Side-chain changes in a minibinder against YezE

The target is the HTH-type transcriptional regulator YezE from Bacillales.

Target sequence: MGRNKEFDKEAVLHKAMLVFWKKGYEAASIPDLLEAMDLSRSSLYETFGDKQTLYIEAINWYKKWKQAKRDILVNATSAKAGIRKYFEVHIDSALDSESPKGCLITNAAVGMDSPDEQLNALIRERFEELEKSFYELLCKGQETGEIMPEKDIKTLSHLLLNLNHGINIVAKVQGDRSKMQQMIDTVMEML

Starting binder sequence: GLSDEYTIEELEAEMRRYWGLEEEAWRKALKYPKGSDSRKRYERQADVYYAAWQAFNEAKKEKQ

Predicted structure:
Amino acid sequence: MGRNKEFDKEAVLHKAMLVFWKKGYEAASIPDLLEAMDLSRSSLYETFGDKQTLYIEAINWYKKWKQAKRDILVNATSAKAGIRKYFEVHIDSALDSESPKGCLITNAAVGMDSPDEQLNALIRERFEELEKSFYELLCKGQETGEIMPEKDIKTLSHLLLNLNHGINIVAKVQGDRSKMQQMIDTVMEML
Amino acid sequence: GLSDEYTIEELEAEMRRYWGLEEEAWRKALKYPKGSDSRKRYERQADVYYAAWQAFNEAKKEKQ
Repeated sequence: MGRNKEFDKEAVLHKAMLVFWKKGYEAASIPDLLEAMDLSRSSLYETFGDKQTLYIEAINWYKKWKQAKRDILVNATSAKAGIRKYFEVHIDSALDSESPKGCLITNAAVGMDSPDEQLNALIRERFEELEKSFYELLCKGQETGEIMPEKDIKTLSHLLLNLNHGINIVAKVQGDRSKMQQMIDTVMEML
Repeated sequence: GLSDEYTIEELEAEMRRYWGLEEEAWRKALKYPKGSDSRKRYERQADVYYAAWQAFNEAKKEKQ
């Protein structure tokens, strides 16, 4: 029975995710990871294979762990209200002093000078999934009449994706909630 | 010791090299059943590379 290992796997994966989030892929050493995960080297390799595979699983875990924020877009009945709520929660998360700075996905994209196509493809997929979530919600808004049919919702979806990651970067150096909220208010007028 | 013979950049290069060798040894080890002679041989090889990595890491700490 592998249930105990699977339960332990998610808990230790969360610890690895925090190390990668704080330090980045390159600076996260095997000793750092083993200490945080409370694992032997053999257990890490037997469970995850290598550091790159562990990092990929940590990125996938981060998405799952952040599902509640994503659900705001998926479950919204009003396109404008849903997008506004998403960004309010996003700003709160980006400015949370109890979490590592930024966002694991945004940080991975910024630090990616590597020719590693597997990691590049994963990051692209995460960007595309968020953009698609914005697009689908804007589509619903056009169907209900909330978003005018002449609005270019493909371009607006891309704008919202960029805004999402821009907030993550700026929040690392400038924690001004009021300025970020005013920016969201301005963007909401464009929808 | 190693800290006297190497620059920080050279120590980091050796650490990256032995890191890769350890991961390669583990990739080979994982092809064999746990407890088999082949599995144990590659695990021991991985241990040697990890010890080398640690030695270079300690030398880097001494220079900082």

Every structure and every verdict on binding here comes from computation rather than experiment.

The first candidate carries E23S, in the binder's first helix, and is predicted to improve affinity for the target. E23 lies against target Y45 and D50 and hydrogen bonds to the backbone of target K51, but it also brings its negative charge close to that of D50. The small, neutral serine only grazes Y45 and D50, while binder W19 gains packing on target L33 and a hydrogen bond to Y45. Relief of charge repulsion and a better seat for W19 probably outweigh the lost backbone bond. This candidate becomes the reference, the design on which further mutations are made.

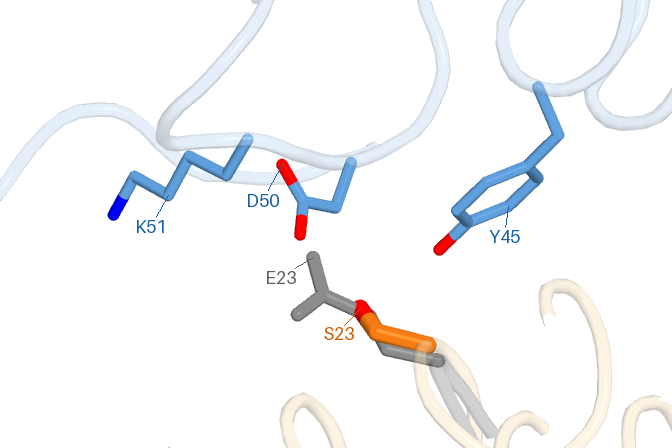
E23S beside target Y45, D50 and K51, with the old side chain in gray, the new one in orange and target residues in blue. In every panel, a dashed line is a polar contact in that particular model; the text follows the consensus of the predictions, so the two can differ.

In the presence of R39E, in the second helix, predicted binding appears greatly diminished. Binder R39 forms a salt bridge with target E46, whereas the mutant cannot be placed on the target with confidence. The charge reversal would set one carboxylate against another, a likely cause of the loss.

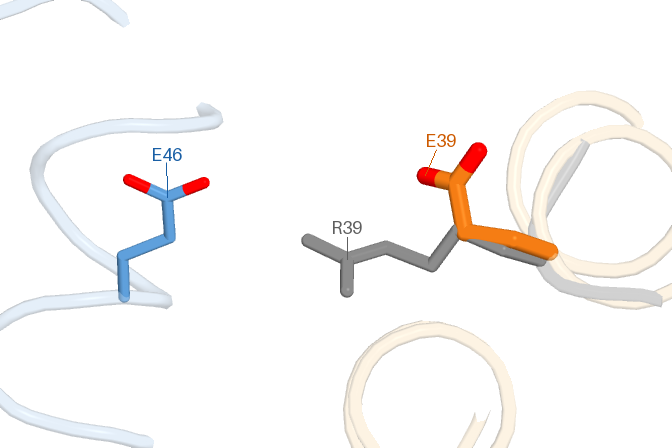
R39E with target E46.

Y50R, also in the second helix, ranks far below the reference in predicted affinity. Binder Y50 rests against target I30 and R41, and with arginine there is no reliable model of the complex. An aromatic ring can cover both a hydrocarbon side chain and the flat end of an arginine. The replacement presumably fits this surface poorly and may also repel R41.

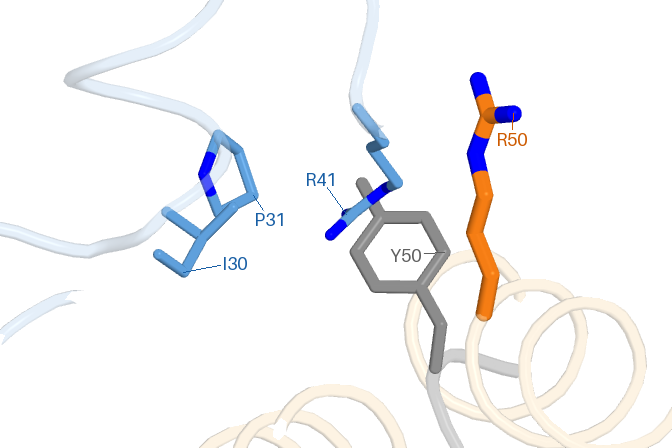
Y50R with target I30, P31 and R41.

The model suggests that W26F, in the first helix, leaves affinity much lower than before. Binder W26 lies against target S42 and Y45, and the phenylalanine candidate finds no convincing binding position. Aromatic character alone is evidently insufficient, perhaps because the site needs the broader surface of tryptophan's fused rings.

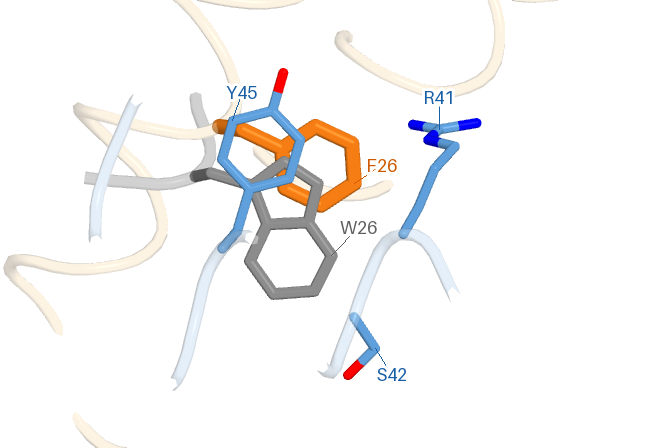
W26F with target R41, S42 and Y45.

One turn along that helix, the L30S change sharply decreases predicted affinity. Binder L30 packs against target E46, and with serine the placement of the binder becomes uncertain. Even a charged residue such as glutamate has a hydrocarbon stem, which leucine can cover and serine is probably too short and polar to shield.

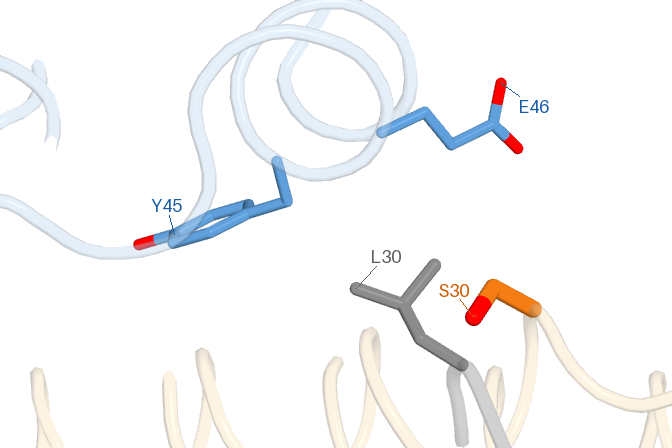
L30S with target Y45 and E46.

W53Y, in the second helix, is predicted to improve affinity greatly. Binder W53 sits on target S29 and P31. Tyrosine instead packs against target I30 and hydrogen bonds to its backbone, while neighboring binder Q54 gains contact with P31. The gain plausibly comes from pairing a ring that covers nonpolar surface with a hydroxyl that reaches the main chain. The candidate, now carrying E23S+W53Y, becomes the reference.

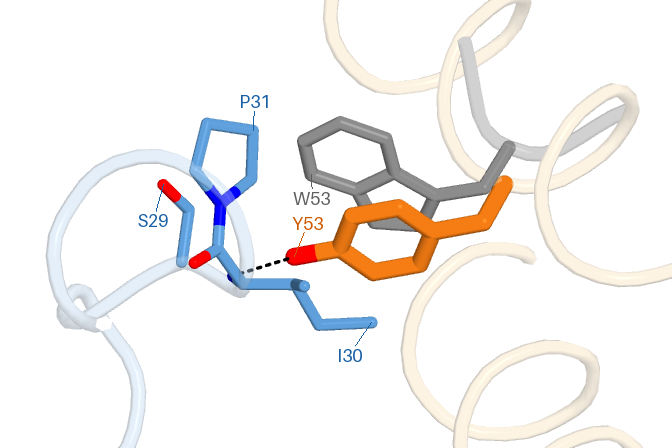
W53Y with target S29, I30 and P31.

With A46F in the second helix, modelled binding appears much weaker. Binder A46 just brushes target R41. Phenylalanine packs against target R41 and Y45, and a hydrogen bond involving the backbone links it to R41. Binder S23 also settles against Y45 and binder W26 against target E46, while Q54 loses target P31. The added contacts do not explain the decline, although a bulky ring here may shift the binder out of its preferred position.

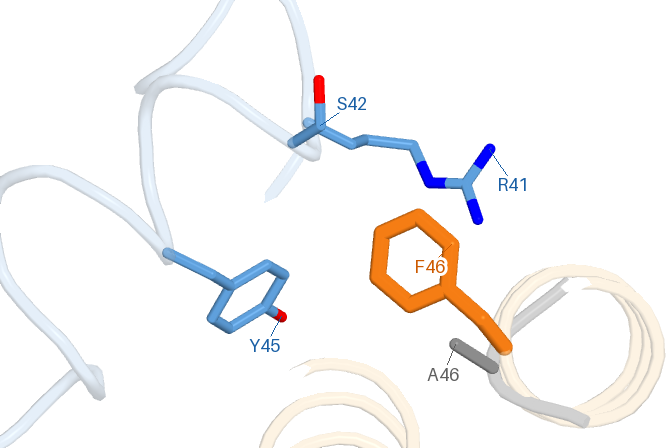
A46F with target R41, S42 and Y45.

The prediction for E22L, in the first helix, places it far below the reference. Binder E22 forms a salt bridge with target R41, and both hydrogen bonds to and packs against target Y45. With leucine, no dependable pose emerges. Leucine offers similar bulk but can make neither polar interaction, which suggests that filling the space is not enough.

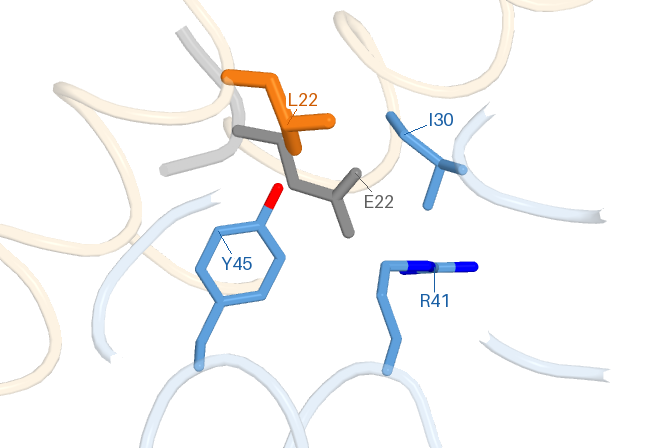
E22L with target I30, R41 and Y45.

According to the model, Y53V leaves affinity far lower than before. Binder Y53 supplies packing and a backbone hydrogen bond at target I30. Valine touches target P31 instead, and binder Q54 loses its own contact with that proline. A short, branched side chain with no hydroxyl seems unable to do either of the tyrosine's jobs.

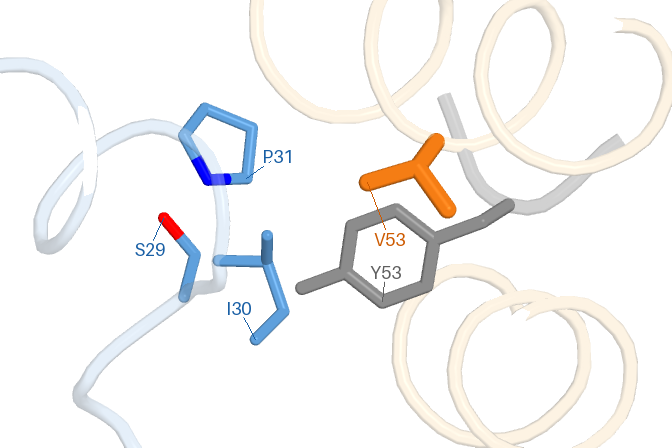
Y53V with target S29, I30 and P31.

At the same binder position, Y53D greatly decreases predicted affinity. Aspartate gives up the interactions with target I30 and only skims target P31. Binder A46 gains a backbone hydrogen bond with target R41, but binder W19 loses its packing on target L33 and its bond to target Y45. Polarity alone apparently cannot replace tyrosine's reach and ring.

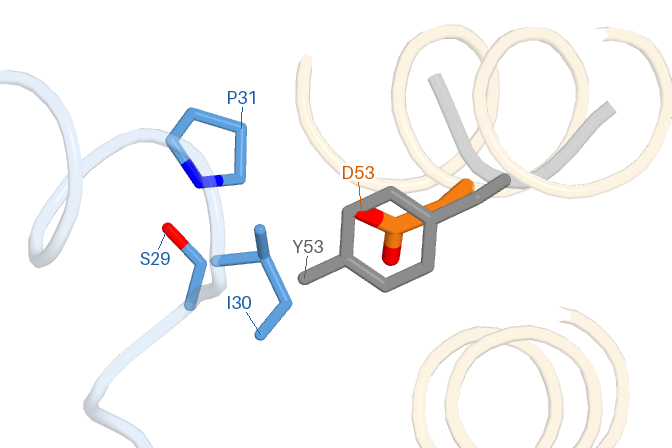
Y53D with target S29, I30 and P31.

Y50E is expected to weaken affinity severely. The binder loses the ring that lies on target I30 and R41, and the complex can no longer be modelled with confidence. Glutamate might seem a natural partner for R41, but both charges have now fared badly here, pointing to packing as this position's main job.

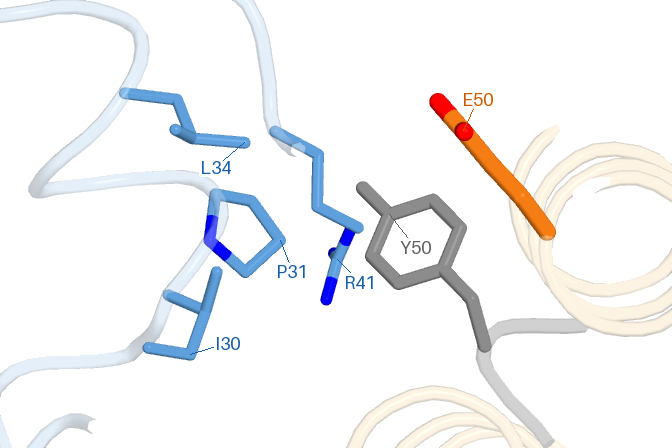
Y50E with target I30, P31, L34 and R41.

When the first helix carries W19E, predicted binding appears greatly reduced. Binder W19 spreads across target S29, I30, L33 and K51 and hydrogen bonds to target Y45. Glutamate retains only K51, with which it now forms a salt bridge. Target P31 meanwhile gains contact with binder Y50 and loses binder Q54. An exposed ion pair is probably poor compensation for a large ring tucked among several side chains.

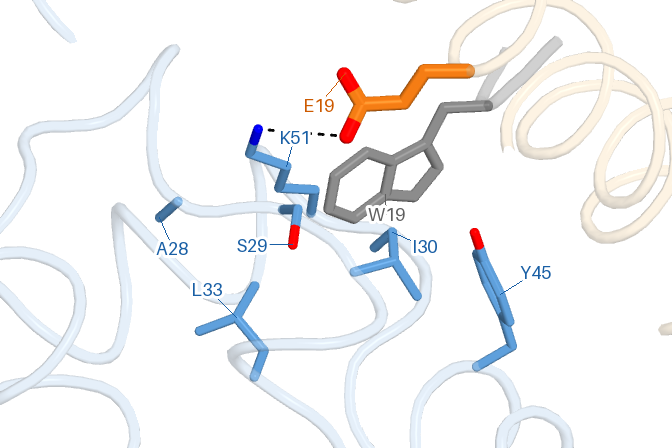
W19E with target A28, S29, I30, L33, Y45 and K51.

Modelling puts Y50W far below the reference. Tryptophan keeps the tyrosine's contacts with target I30 and R41 and extends to target P31 and L34, and binder Y53 also meets P31. However, binder W19 loses target L33 and its hydrogen bond to target Y45, and binder Q54 leaves P31. The larger ring seems to gain local contact at the expense of the fit elsewhere, so size matters here as well as aromatic character.

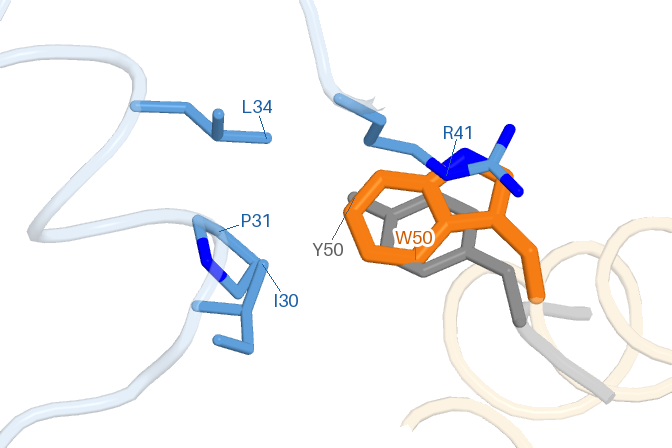
Y50W with target I30, P31, L34 and R41.

The model suggests that L30M leaves affinity about where it was. Methionine preserves the leucine's packing against target E46 and also reaches target Y45, without evident benefit. Taken with the serine result, this implies that the binder needs a reasonably long nonpolar side chain here but tolerates different shapes. The reference keeps leucine.

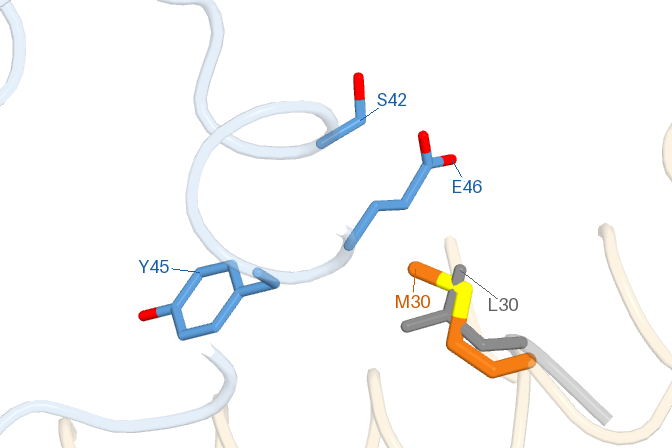
L30M with target S42, Y45 and E46.

Within the binder, the E22D change markedly lowers predicted affinity. Aspartate retains the salt bridge to target R41 but loses glutamate's hydrogen bond and packing with target Y45. Binder W19 also loses target L33 and its bond to Y45, while target P31 exchanges binder Q54 for binder Y53. With the leucine result, this suggests that the position needs both the carboxylate and the length to engage R41 and Y45 together.

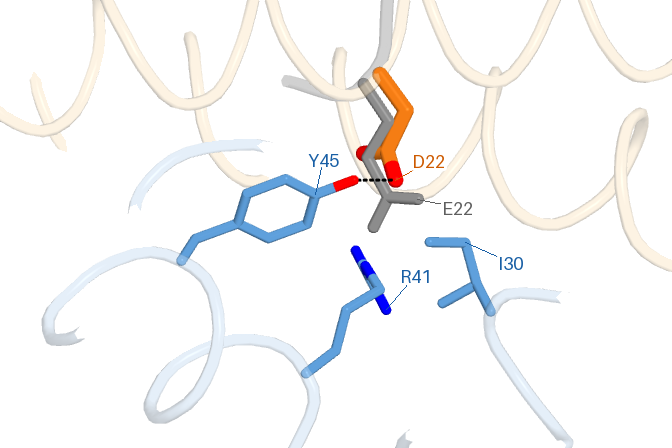
E22D with target I30, R41 and Y45.

S23N is predicted to weaken affinity substantially. Binder S23 makes only glancing contact with target Y45, G49 and D50. Asparagine packs against D50 and hydrogen bonds to Y45, while binder W19 loses its own bond to Y45 and its packing on target S29 and L33. Since asparagine is neutral, charge cannot be the whole story at this position. Like the original glutamate, it may take up room that W19 needs to settle against the target.

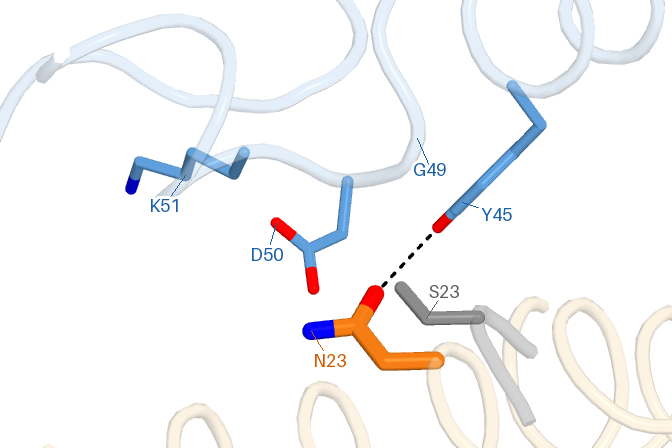
S23N with target Y45, G49, D50 and K51.

The best design overall is E23S+W53Y, which ranks far above the starting binder and has a confidently predicted interface.

Final binder sequence: GLSDEYTIEELEAEMRRYWGLESEAWRKALKYPKGSDSRKRYERQADVYYAAYQAFNEAKKEKQ

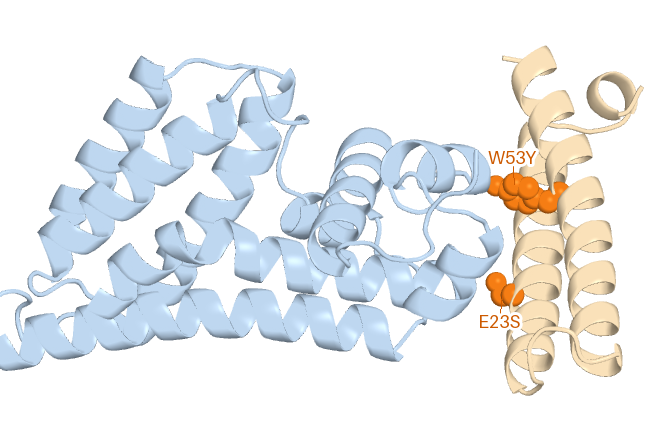
The final complex, with the target in pale blue, the binder in pale orange and the side chains that differ from the start as orange spheres.

The predictions favor a binder that covers this target with closely fitted aromatic side chains. Tryptophan at binder position 19 spans target S29, I30, L33 and K51 and bonds to Y45, while tryptophan at 26 covers target S42 and Y45. Tyrosine at 50 lies on target I30 and R41, and tyrosine at 53 reaches both the side chain and the backbone of I30. Leucine or methionine serves at binder position 30, against target E46.

The favored charges complement those of the target: glutamate at binder position 22 for target R41 and Y45, and arginine at 39 for target E46. The final model also pairs binder R16 with target E26, binder D47 with target R41 and binder Q54 with target P31, although no mutation tests these directly.

Binder positions 23 and 46 are predicted to do best when small, as serine and alanine. The predictions argue against placing negative charge beside target D50 or E46, replacing the aromatic residues with charged ones, shortening the side chains at binder positions 22, 26 and 30, or using tryptophan at 50 or 53. Above all, they discourage adding local contacts at the cost of the wider fit, especially the seating of binder W19.